# Mutations at the interface of an antibody Fv and an archaeal RNA polymerase

The target was a protein chain from an archaeal DNA-directed RNA polymerase, possibly a single domain of it. The binding site lay mainly on β-strands and their connecting loops. All structures and changes in binding described here came from computation, not experiment.

Target sequence: MEVKIINDEKSSLDIEIASVTLAEVLRVYANNAGAKVSVWKREHPTKNPILHIEADNAKKVLKDAIKNLEKEIDSAVTDFKKLK

Starting Fv: VH: QVQLVQSGAEVKKPGSSVKVSCKASGGTDNLPRYSWVRQAPGQGLEWMGGIVPGFGVANYAQKFQGRVTITADESTSTAYMELSSLRSEDTAVYYCARGNHRDSHSPSVLAVWGQGTLVTVSS VL: AIRMTQSPSSVSASVGDRVTITCRASQGIGDKLAWYQQKPGRAPKLLISTGHTLQSGVPSRFSGGGSGRGFTLTISSLQLEDFATYYCQQAYDLPITFGQGTKVEIK

Predicted starting complex, target first:
């Protein structure tokens, strides 16, 4: 799945994401990572969502969001292995 | 081919408010950013703030934070800027201008400008 | 906010002259700079977008240069319609900021 940067300013970032589910997960994690604004919208049900992030350093917030998501997934994988 | 048409000139008293409209026509961009830029007589350009109507997100220059409110109505393709607590130094031409975050990689580049709205603040 | 400083504040020139306007940013902005032309009583007009991209309908005598913190606008052979005020603007970060302007006048 590909994430494409469409708008790249220091404090404002727009990202096209090929998954509504991933857009919504990243929206939440970006908000938790300190985004001042984290929203997404798609123009039409057949179009990819665009995630809009505002923060003092928008790219850093997104990187932190992705890192935290990976950490949560790793933790879940570990817990799942305990259910043997 | 986008055109921005602004409301007409206004004369205001100190302490009052002004609301300037900016109607867009002829465009097909789905998530434009609209900016408000003012220019006092004989002075340079000063960005006041902007809005992306599709997201409902407004940003303001710190100088105007608390005095300016920027809104938009997608159904009429119209953006608004309201400036309160007017002072004589607010006498200026107020421009709306449009960036386009899909076409330029930076929606802060102001490709299309309205004709300007003169606001005169005097007692 | 990123401060943009233009020089000179004004220049007197004749038709056919080469004119260079300098714009300097208070921090690195990559190539995210735009240039505008404004004639009296009229709205600014975008001449050059980021990456020194000349806009449609703008004569080829206009060109942009520089990156990082130092930028130039060059008019290779000044024409009568080029007498105007020119502004640089950084498109790197909010708030959007402009240079103070450079007035190009008839000598």
């Amino acid at each position: 799945m590909e994430v494409k940067i469409i708008n790249d300013e220091k404090s404002s970032l727009d990202i096209e994401i090929a998954s509504v589910t991933l857009a919504e997960v990243l929206r939440v994690y970006a908000n938790n990572a300190g985004a001042k604004v984290s929203v997404w919208k798609r123009e039409h049900p057949t179009k990819n969502p665009i995630l809009h992030i505002e923060a003092d350093n928008a790219k850093k917030v997104l990187k932190d969001a992705i890192k935290n998501l990976e950490k949560e997934i790793d933790s879940a994988v570990t817990d799942f292995k305990k259910l043997k | 081919q986008v055109q921005l048409v602004q409301s007409g000139a206004e004369v205001k008293k100190p302490g009052s408010s002004v609301k300037v409209s900016c109607k867009a026509s002829g465009g097909t961009d789905n998530l434009p950013r609209y900016s408000w830029v003012r220019q006092a007589p004989g002075q340079g350009l000063e960005w006041m703030g902007g809005i992306v109507p599709g997201f409902g997100v407004a940003n303001y220059a710190q100088k105007f934070q608390g005095r300016v409110t920027i809104t938009a109505d997608e159904s009429t393709s119209t953006a608004y800027m309201e400036l309160s607590s007017l002072r004589s130094e607010d006498t200026a031409v107020y421009y709306c201008a449009r960036g386009n975050h899909r076409d330029s990689h930076s929606p802060s580049v102001l490709a299309v400008w309205g004709q300007g709205t003169l606001v005169t603040v005097s007692s | 906010a990123i401060r943009m400083t233009q020089s000179p504040s004004s220049v007197s020139a004749s038709v056919g002259d080469r004119v260079t306007i300098t714009c300097r940013a208070s921090q690195g902005i990559g190539d995210k700079l735009a240039w505008y032309q404004q004639k009296p009583g009229r709205a600014p007009k975008l001449l050059i977008s980021t990456g020194h991209t000349l806009q449609s309908g703008v004569p080829s005598r206009f060109s942009g240069g520089g990156s990082g913190r130092g930028f130039t606008l060059t008019i290779s052979s000044l024409q009568l319609e080029d007498f105007a005020t020119y502004y640089c603007q950084q498109a790197y970060d909010l708030p959007i900021t402009f240079g103070q302007g450079t007035k190009v006048e008839i000598k």

Residues are numbered sequentially along each chain, not by an antibody convention. Initially, heavy CDR-H2 lay against target residues 37–41 and 50–54, while CDR-H3 and the light chain met residues 7–11. Each variant was compared with the parent sequence, the best design up to that point.

## 1. Heavy Gly54Ala + Phe55Leu

The backbone of heavy Gly54 hydrogen-bonded to target Lys41, and heavy Phe55 packed against target Val39, Trp40, Lys41, Ile50 and His52. The predicted effect of replacing both was unfavorable. The variant could not be placed reliably on the target. Leucine may have filled this broad patch poorly, or the loop may have needed glycine's flexibility.

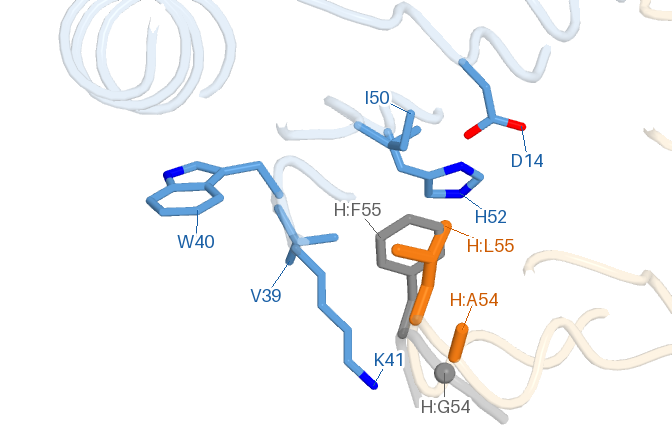
Heavy Gly54Ala + Phe55Leu near target Val39, Trp40, Lys41, Ile50 and His52, with old side chains gray, new ones orange and target residues blue. Each close-up shows one of several predicted models, with close polar atoms joined by dashes; a bond that most other predictions lack is treated as absent in the text.

## 2. Heavy Gly54Glu + Phe55Ile

This variant altered the same backbone contact and aromatic packing. It seemed from the modelling to be unfavorable to binding. Again no dependable pose emerged, so any pairing of the glutamate with target Lys41 could not be assessed.

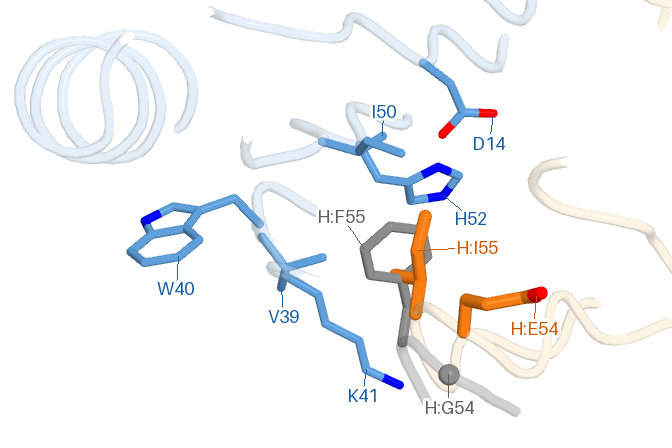
Heavy Gly54Glu + Phe55Ile near target Val39, Trp40, Lys41, Ile50 and His52.

## 3. Heavy Phe55Leu + light Ala91Ile

Here heavy Gly54 was retained, and the Phe55 mutation was paired with one at light Ala91, which grazed target Glu9. The binder was predicted to end up binding worse. Its placement was uncertain. Loss of the phenyl ring was common to all three variants and thus a plausible cause, though never tested alone.

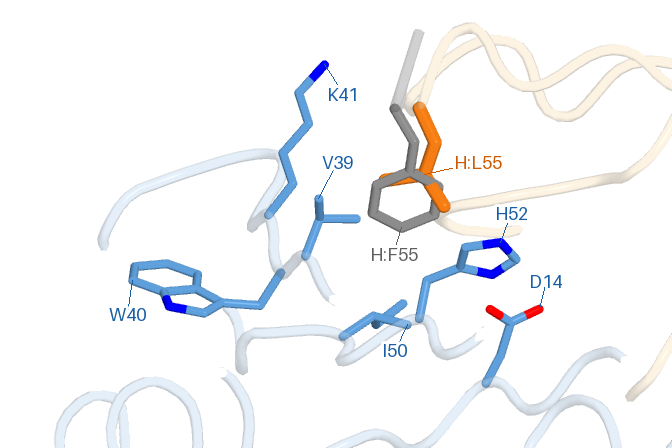
Heavy Phe55Leu near target Val39, Trp40, Lys41, Ile50 and His52.

## 4. Heavy Ser106Asn + Pro107Arg

In CDR-H3, heavy Ser106 hydrogen-bonded to target Glu9, and heavy Pro107 rested on target Asn7 and Glu9. The pair was predicted to be strongly affinity-enhancing and became the parent sequence.

Asn106 bonded to the backbone of target Asp8. Arg107 packed on target Asn7 and Asp14, forming a backbone hydrogen bond with the former and a salt bridge with the latter. Unlike proline, arginine offers a backbone NH and a positive charge, which probably suited these acidic strands. The gain came despite a lost salt bridge between heavy Arg102 and target Glu16, and the approach of light Lys32 to the like-charged target Lys59.

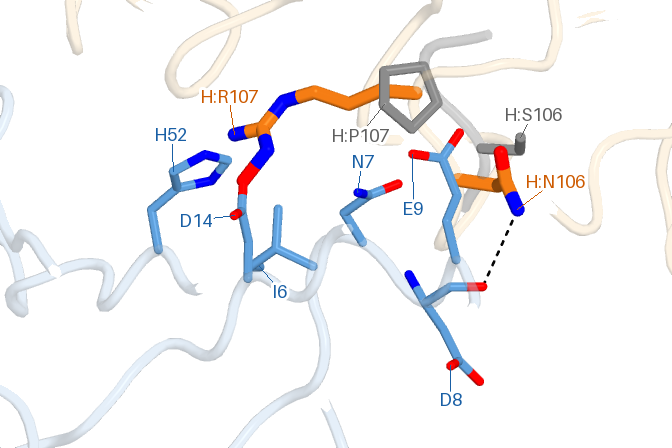
Heavy Ser106Asn + Pro107Arg near target Asn7, Asp8, Glu9 and Asp14.

## 5. Heavy Leu31Phe

Heavy Leu31 packed on target Glu43 and Ile50, and its backbone bonded to Glu43. Phenylalanine here was a probable improvement in the model and was carried forward. The hydrogen bond disappeared, but the packing extended to target Lys41, suggesting that the larger ring better covered Ile50 and the aliphatic parts of the charged side chains. Light Lys32 also no longer lay close to target Lys59.

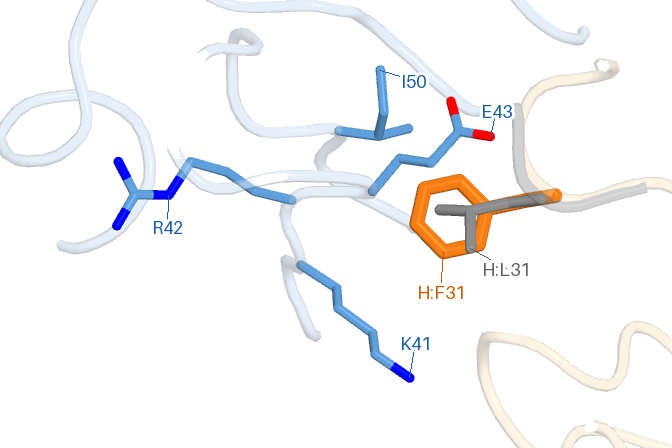
Heavy Leu31Phe near target Lys41, Arg42, Glu43 and Ile50.

## 6. Heavy Ser104Arg + Ser108Pro

Heavy Ser104 had no stable target contact, whereas heavy Ser108 bonded to target Glu9 through both backbone and side chain. The computed effect was strongly unfavorable. Arg104 gained packing on target Ile6 and a salt bridge to target Glu16. However, Pro108, lacking both hydroxyl and NH, merely rested on Glu9, and heavy His105 lost its backbone bond to target Asp8. These losses probably outweighed the new contacts.

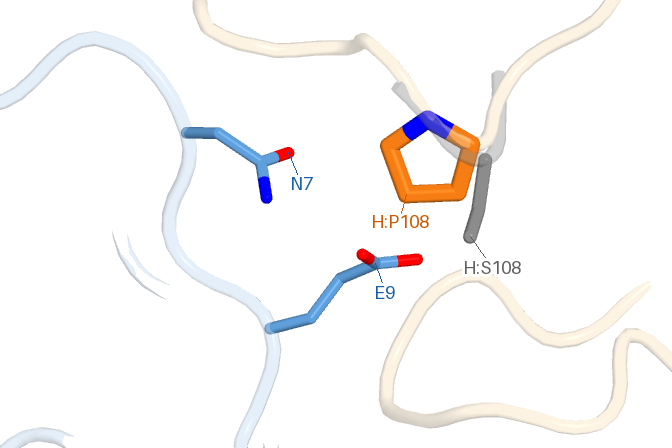
Heavy Ser108Pro near target Asn7 and Glu9.

## 7. Light Ala91Tyr + Asp93Leu

Light Ala91 lay marginally against target Glu9, while light Asp93 packed on target Lys10 and bonded to the backbone and side chain of target Ser11. In the parent sequence, these mutations appeared highly unfavorable to predicted binding. No reliable pose was obtained. Leucine cannot make aspartate's side-chain hydrogen bonds, and tyrosine may have crowded the interface.

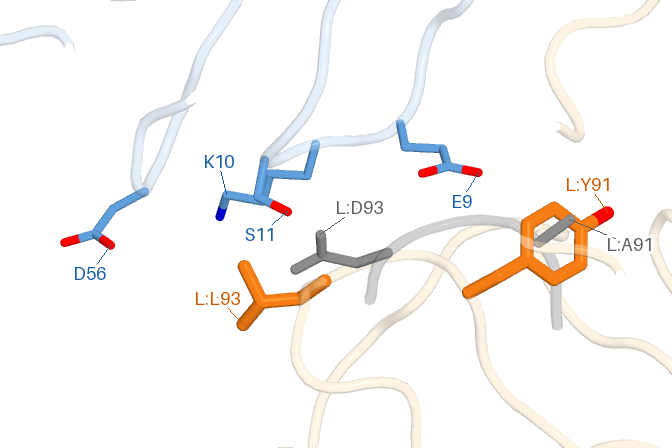
Light Ala91Tyr + Asp93Leu near target Glu9, Lys10 and Ser11.

## 8. Heavy Asp29Glu + His105Phe

Heavy Asp29 only brushed target Glu43, and heavy His105 bonded to the backbones of target Ile5 and Asp8. With both replaced, the binder was expected to bind worse. Glu29 remained peripheral, but Phe105 lost both bonds and just grazed target Ile6 and Asn7. The polar imidazole may have helped hold the loop along this strand.

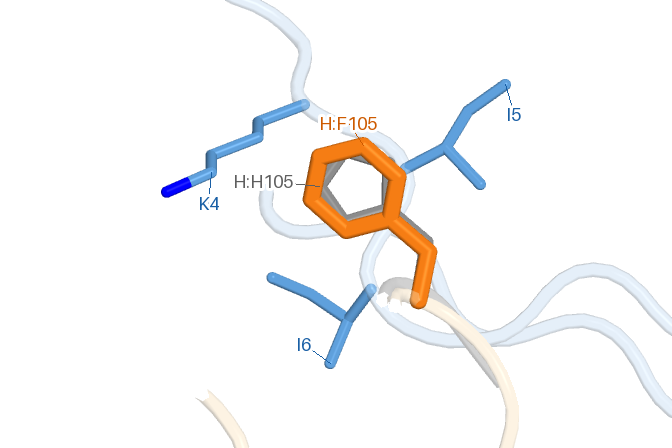
Heavy His105Phe near target Lys4, Ile5 and Ile6.

## 9. Heavy Asp29Gln + light Asp93Ser

This variant removed two carboxylates, one skirting target Glu43 and the other engaging target Lys10 and Ser11. It was computed to be sharply affinity-reducing. Heavy Gln29 made no lasting contact, and light Ser93 scarcely reached the target loop. Light Lys32 also lost its hydrogen bond and salt bridge to target Asp8, and heavy His105 its bond to target Ile5. Asp93 may therefore have steadied a wider network.

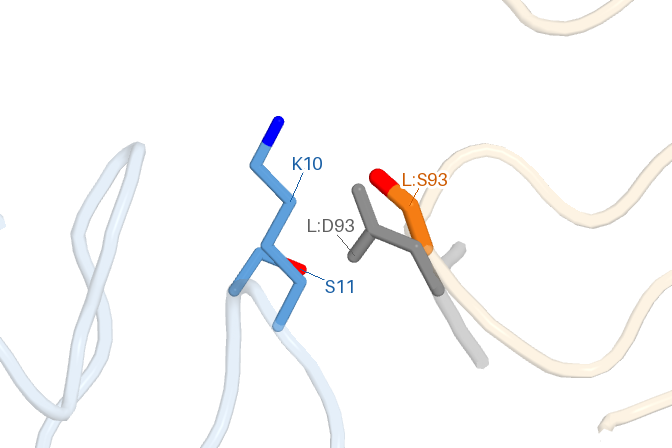
Light Asp93Ser near target Lys10 and Ser11.

## 10. Heavy Arg33Lys + Phe55Trp

Heavy Arg33 formed a salt bridge with target Glu9, and heavy Phe55 occupied the patch around target Val39 and Ile50. The prediction for these conservative mutations was a large impairment. Lys33 kept the charge but not the bridge, perhaps lacking arginine's reach. Trp55 retained the packing except on target Trp40, and two light-chain hydrogen bonds to the target backbone were lost.

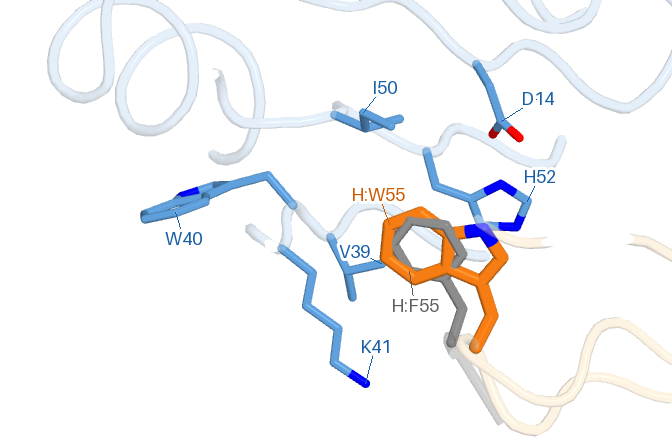
Heavy Phe55Trp near target Val39, Trp40, Lys41, Ile50 and His52.

## 11. Heavy Arg33His + light Tyr92Trp

Heavy Arg33, the partner of target Glu9, was now mutated alongside light Tyr92, which packed on target Lys10 and shared a backbone hydrogen bond with it. The modelled effect was markedly unfavorable. Trp92 preserved both interactions and added packing on Glu9, but His33 had no persistent contact, and several surrounding contacts shifted. As with lysine, the missing salt bridge was a likely contributor.

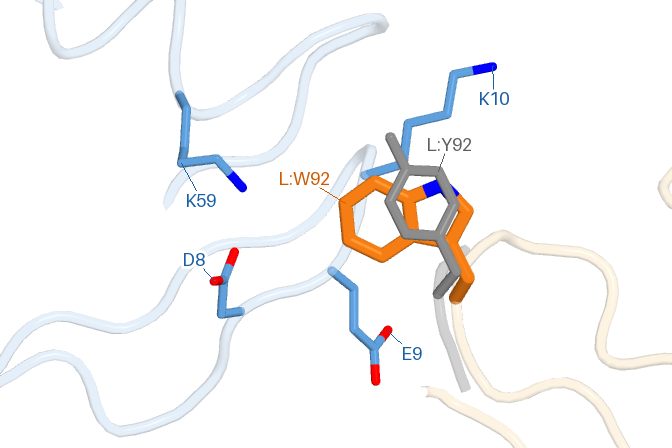
Light Tyr92Trp near target Asp8, Glu9, Lys10 and Lys59.

## 12. Heavy Asn106Gln + light Leu94Ile

Heavy Asn106 bonded to the backbone of target Asp8, and light Leu94 lightly contacted target Glu9 and Ser11. The calculations suggested that this pair was unfavorable to binding. Ile94 behaved much like leucine, whereas Gln106 lost the bond and only skimmed target Ile6 and Asn7. The extra methylene may have misplaced the amide.

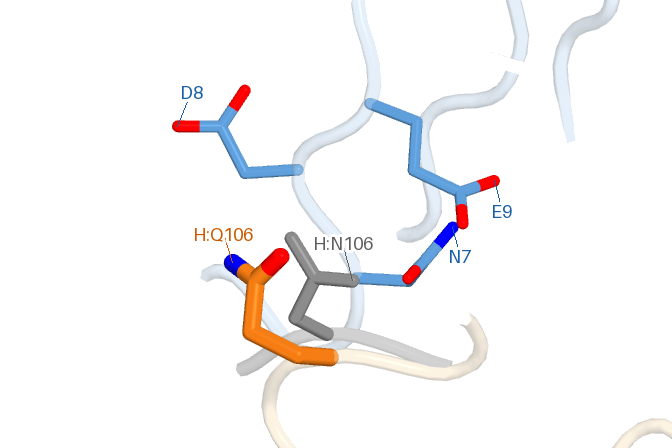
Heavy Asn106Gln near target Asn7, Asp8 and Glu9.

## 13. Heavy Phe31Gln + Arg107Thr

Heavy Phe31 covered target Lys41, Glu43 and Ile50, while heavy Arg107 engaged target Asn7 and Asp14. The resulting binder was predicted to bind far worse. Gln31 made only glancing contacts, and Thr107 hydrogen-bonded to Asn7 but no longer reached Asp14. The aromatic packing and the salt bridge vanished together, so their contributions could not be separated.

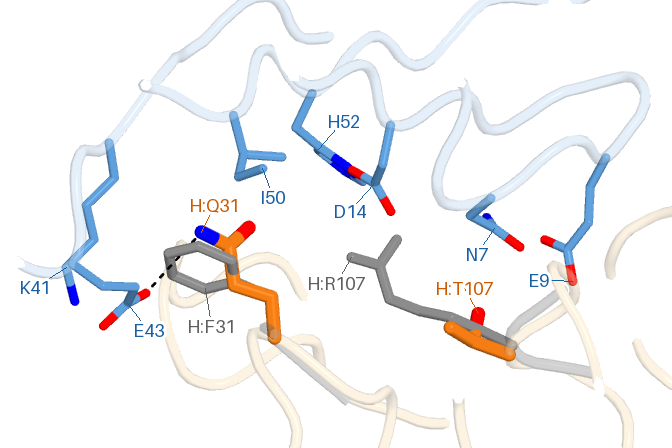
Heavy Phe31Gln + Arg107Thr near target Asn7, Asp14, Lys41, Glu43 and Ile50.

## 14. Heavy Gly99Ala + His101Val

Neither heavy Gly99 nor heavy His101 consistently touched the target. Their joint replacement was predicted to be affinity-enhancing and was adopted into the parent sequence. Val101 packed on target Ile6, a natural hydrophobic pairing. Ala99 made no contact but may have stiffened the loop, so neither mutation could be credited alone. Light Lys32 again lay near target Lys59.

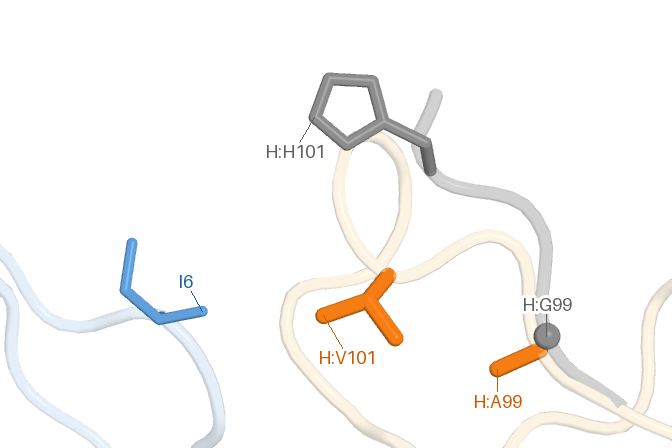
Heavy Gly99Ala + His101Val near target Ile6, with the old binder superimposed on the new pose.

## 15. Heavy Asn106Ser

In the updated parent sequence, heavy Asn106 made only faint contacts with target residues 6–9. Reversion to serine was a probable impairment according to the model. Yet Ser106 regained its bond to target Glu9, heavy Arg102 recovered its bridge to target Glu16, and light Lys32 moved away from target Lys59. The contacts did not explain the result.

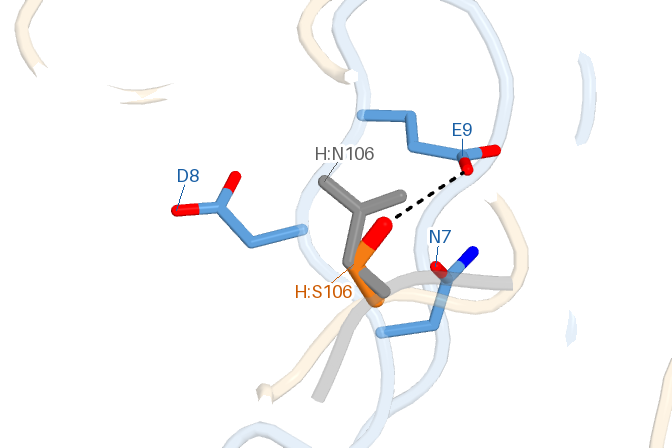
Heavy Asn106Ser near target Asn7, Asp8 and Glu9.

## The final design and the target's preferences

Variant 14 was the best overall, carrying heavy Leu31Phe + Gly99Ala + His101Val + Ser106Asn + Pro107Arg. It had a confidently modelled interface and was predicted to bind far better than the starting Fv.

Final Fv: VH: QVQLVQSGAEVKKPGSSVKVSCKASGGTDNFPRYSWVRQAPGQGLEWMGGIVPGFGVANYAQKFQGRVTITADESTSTAYMELSSLRSEDTAVYYCARANVRDSHNRSVLAVWGQGTLVTVSS VL: AIRMTQSPSSVSASVGDRVTITCRASQGIGDKLAWYQQKPGRAPKLLISTGHTLQSGVPSRFSGGGSGRGFTLTISSLQLEDFATYYCQQAYDLPITFGQGTKVEIK

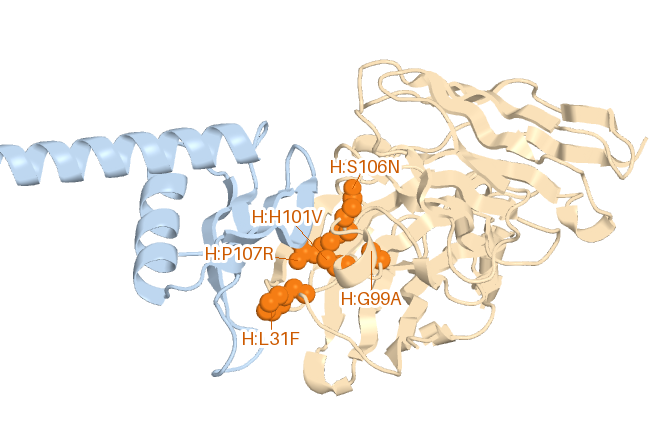
The final complex, with the target pale blue, the binder pale orange and side chains that differ from the start shown as orange spheres.

The predictions favored phenylalanine at heavy 31 and 55 over the patch around target Lys41 and Ile50, with glycine retained at heavy 54. They favored arginine at heavy 33 and 107, opposite target Glu9 and Asp14. Heavy Val101 against target Ile6, together with heavy Ala99, was also preferred, as was asparagine at heavy 106. Polar contacts along target residues 8–11 came from heavy His105 and Ser108 and light Lys32, Tyr92 and Asp93.

Because most mutations were paired, only the preferences at heavy 31 and 106 were tested singly. With that caveat, the predictions argued against replacing heavy Phe55, shortening either arginine, adding bulk at light 91, or giving up the hydrogen bonds of heavy His105, heavy Ser108 and light Asp93, even when new contacts appeared elsewhere.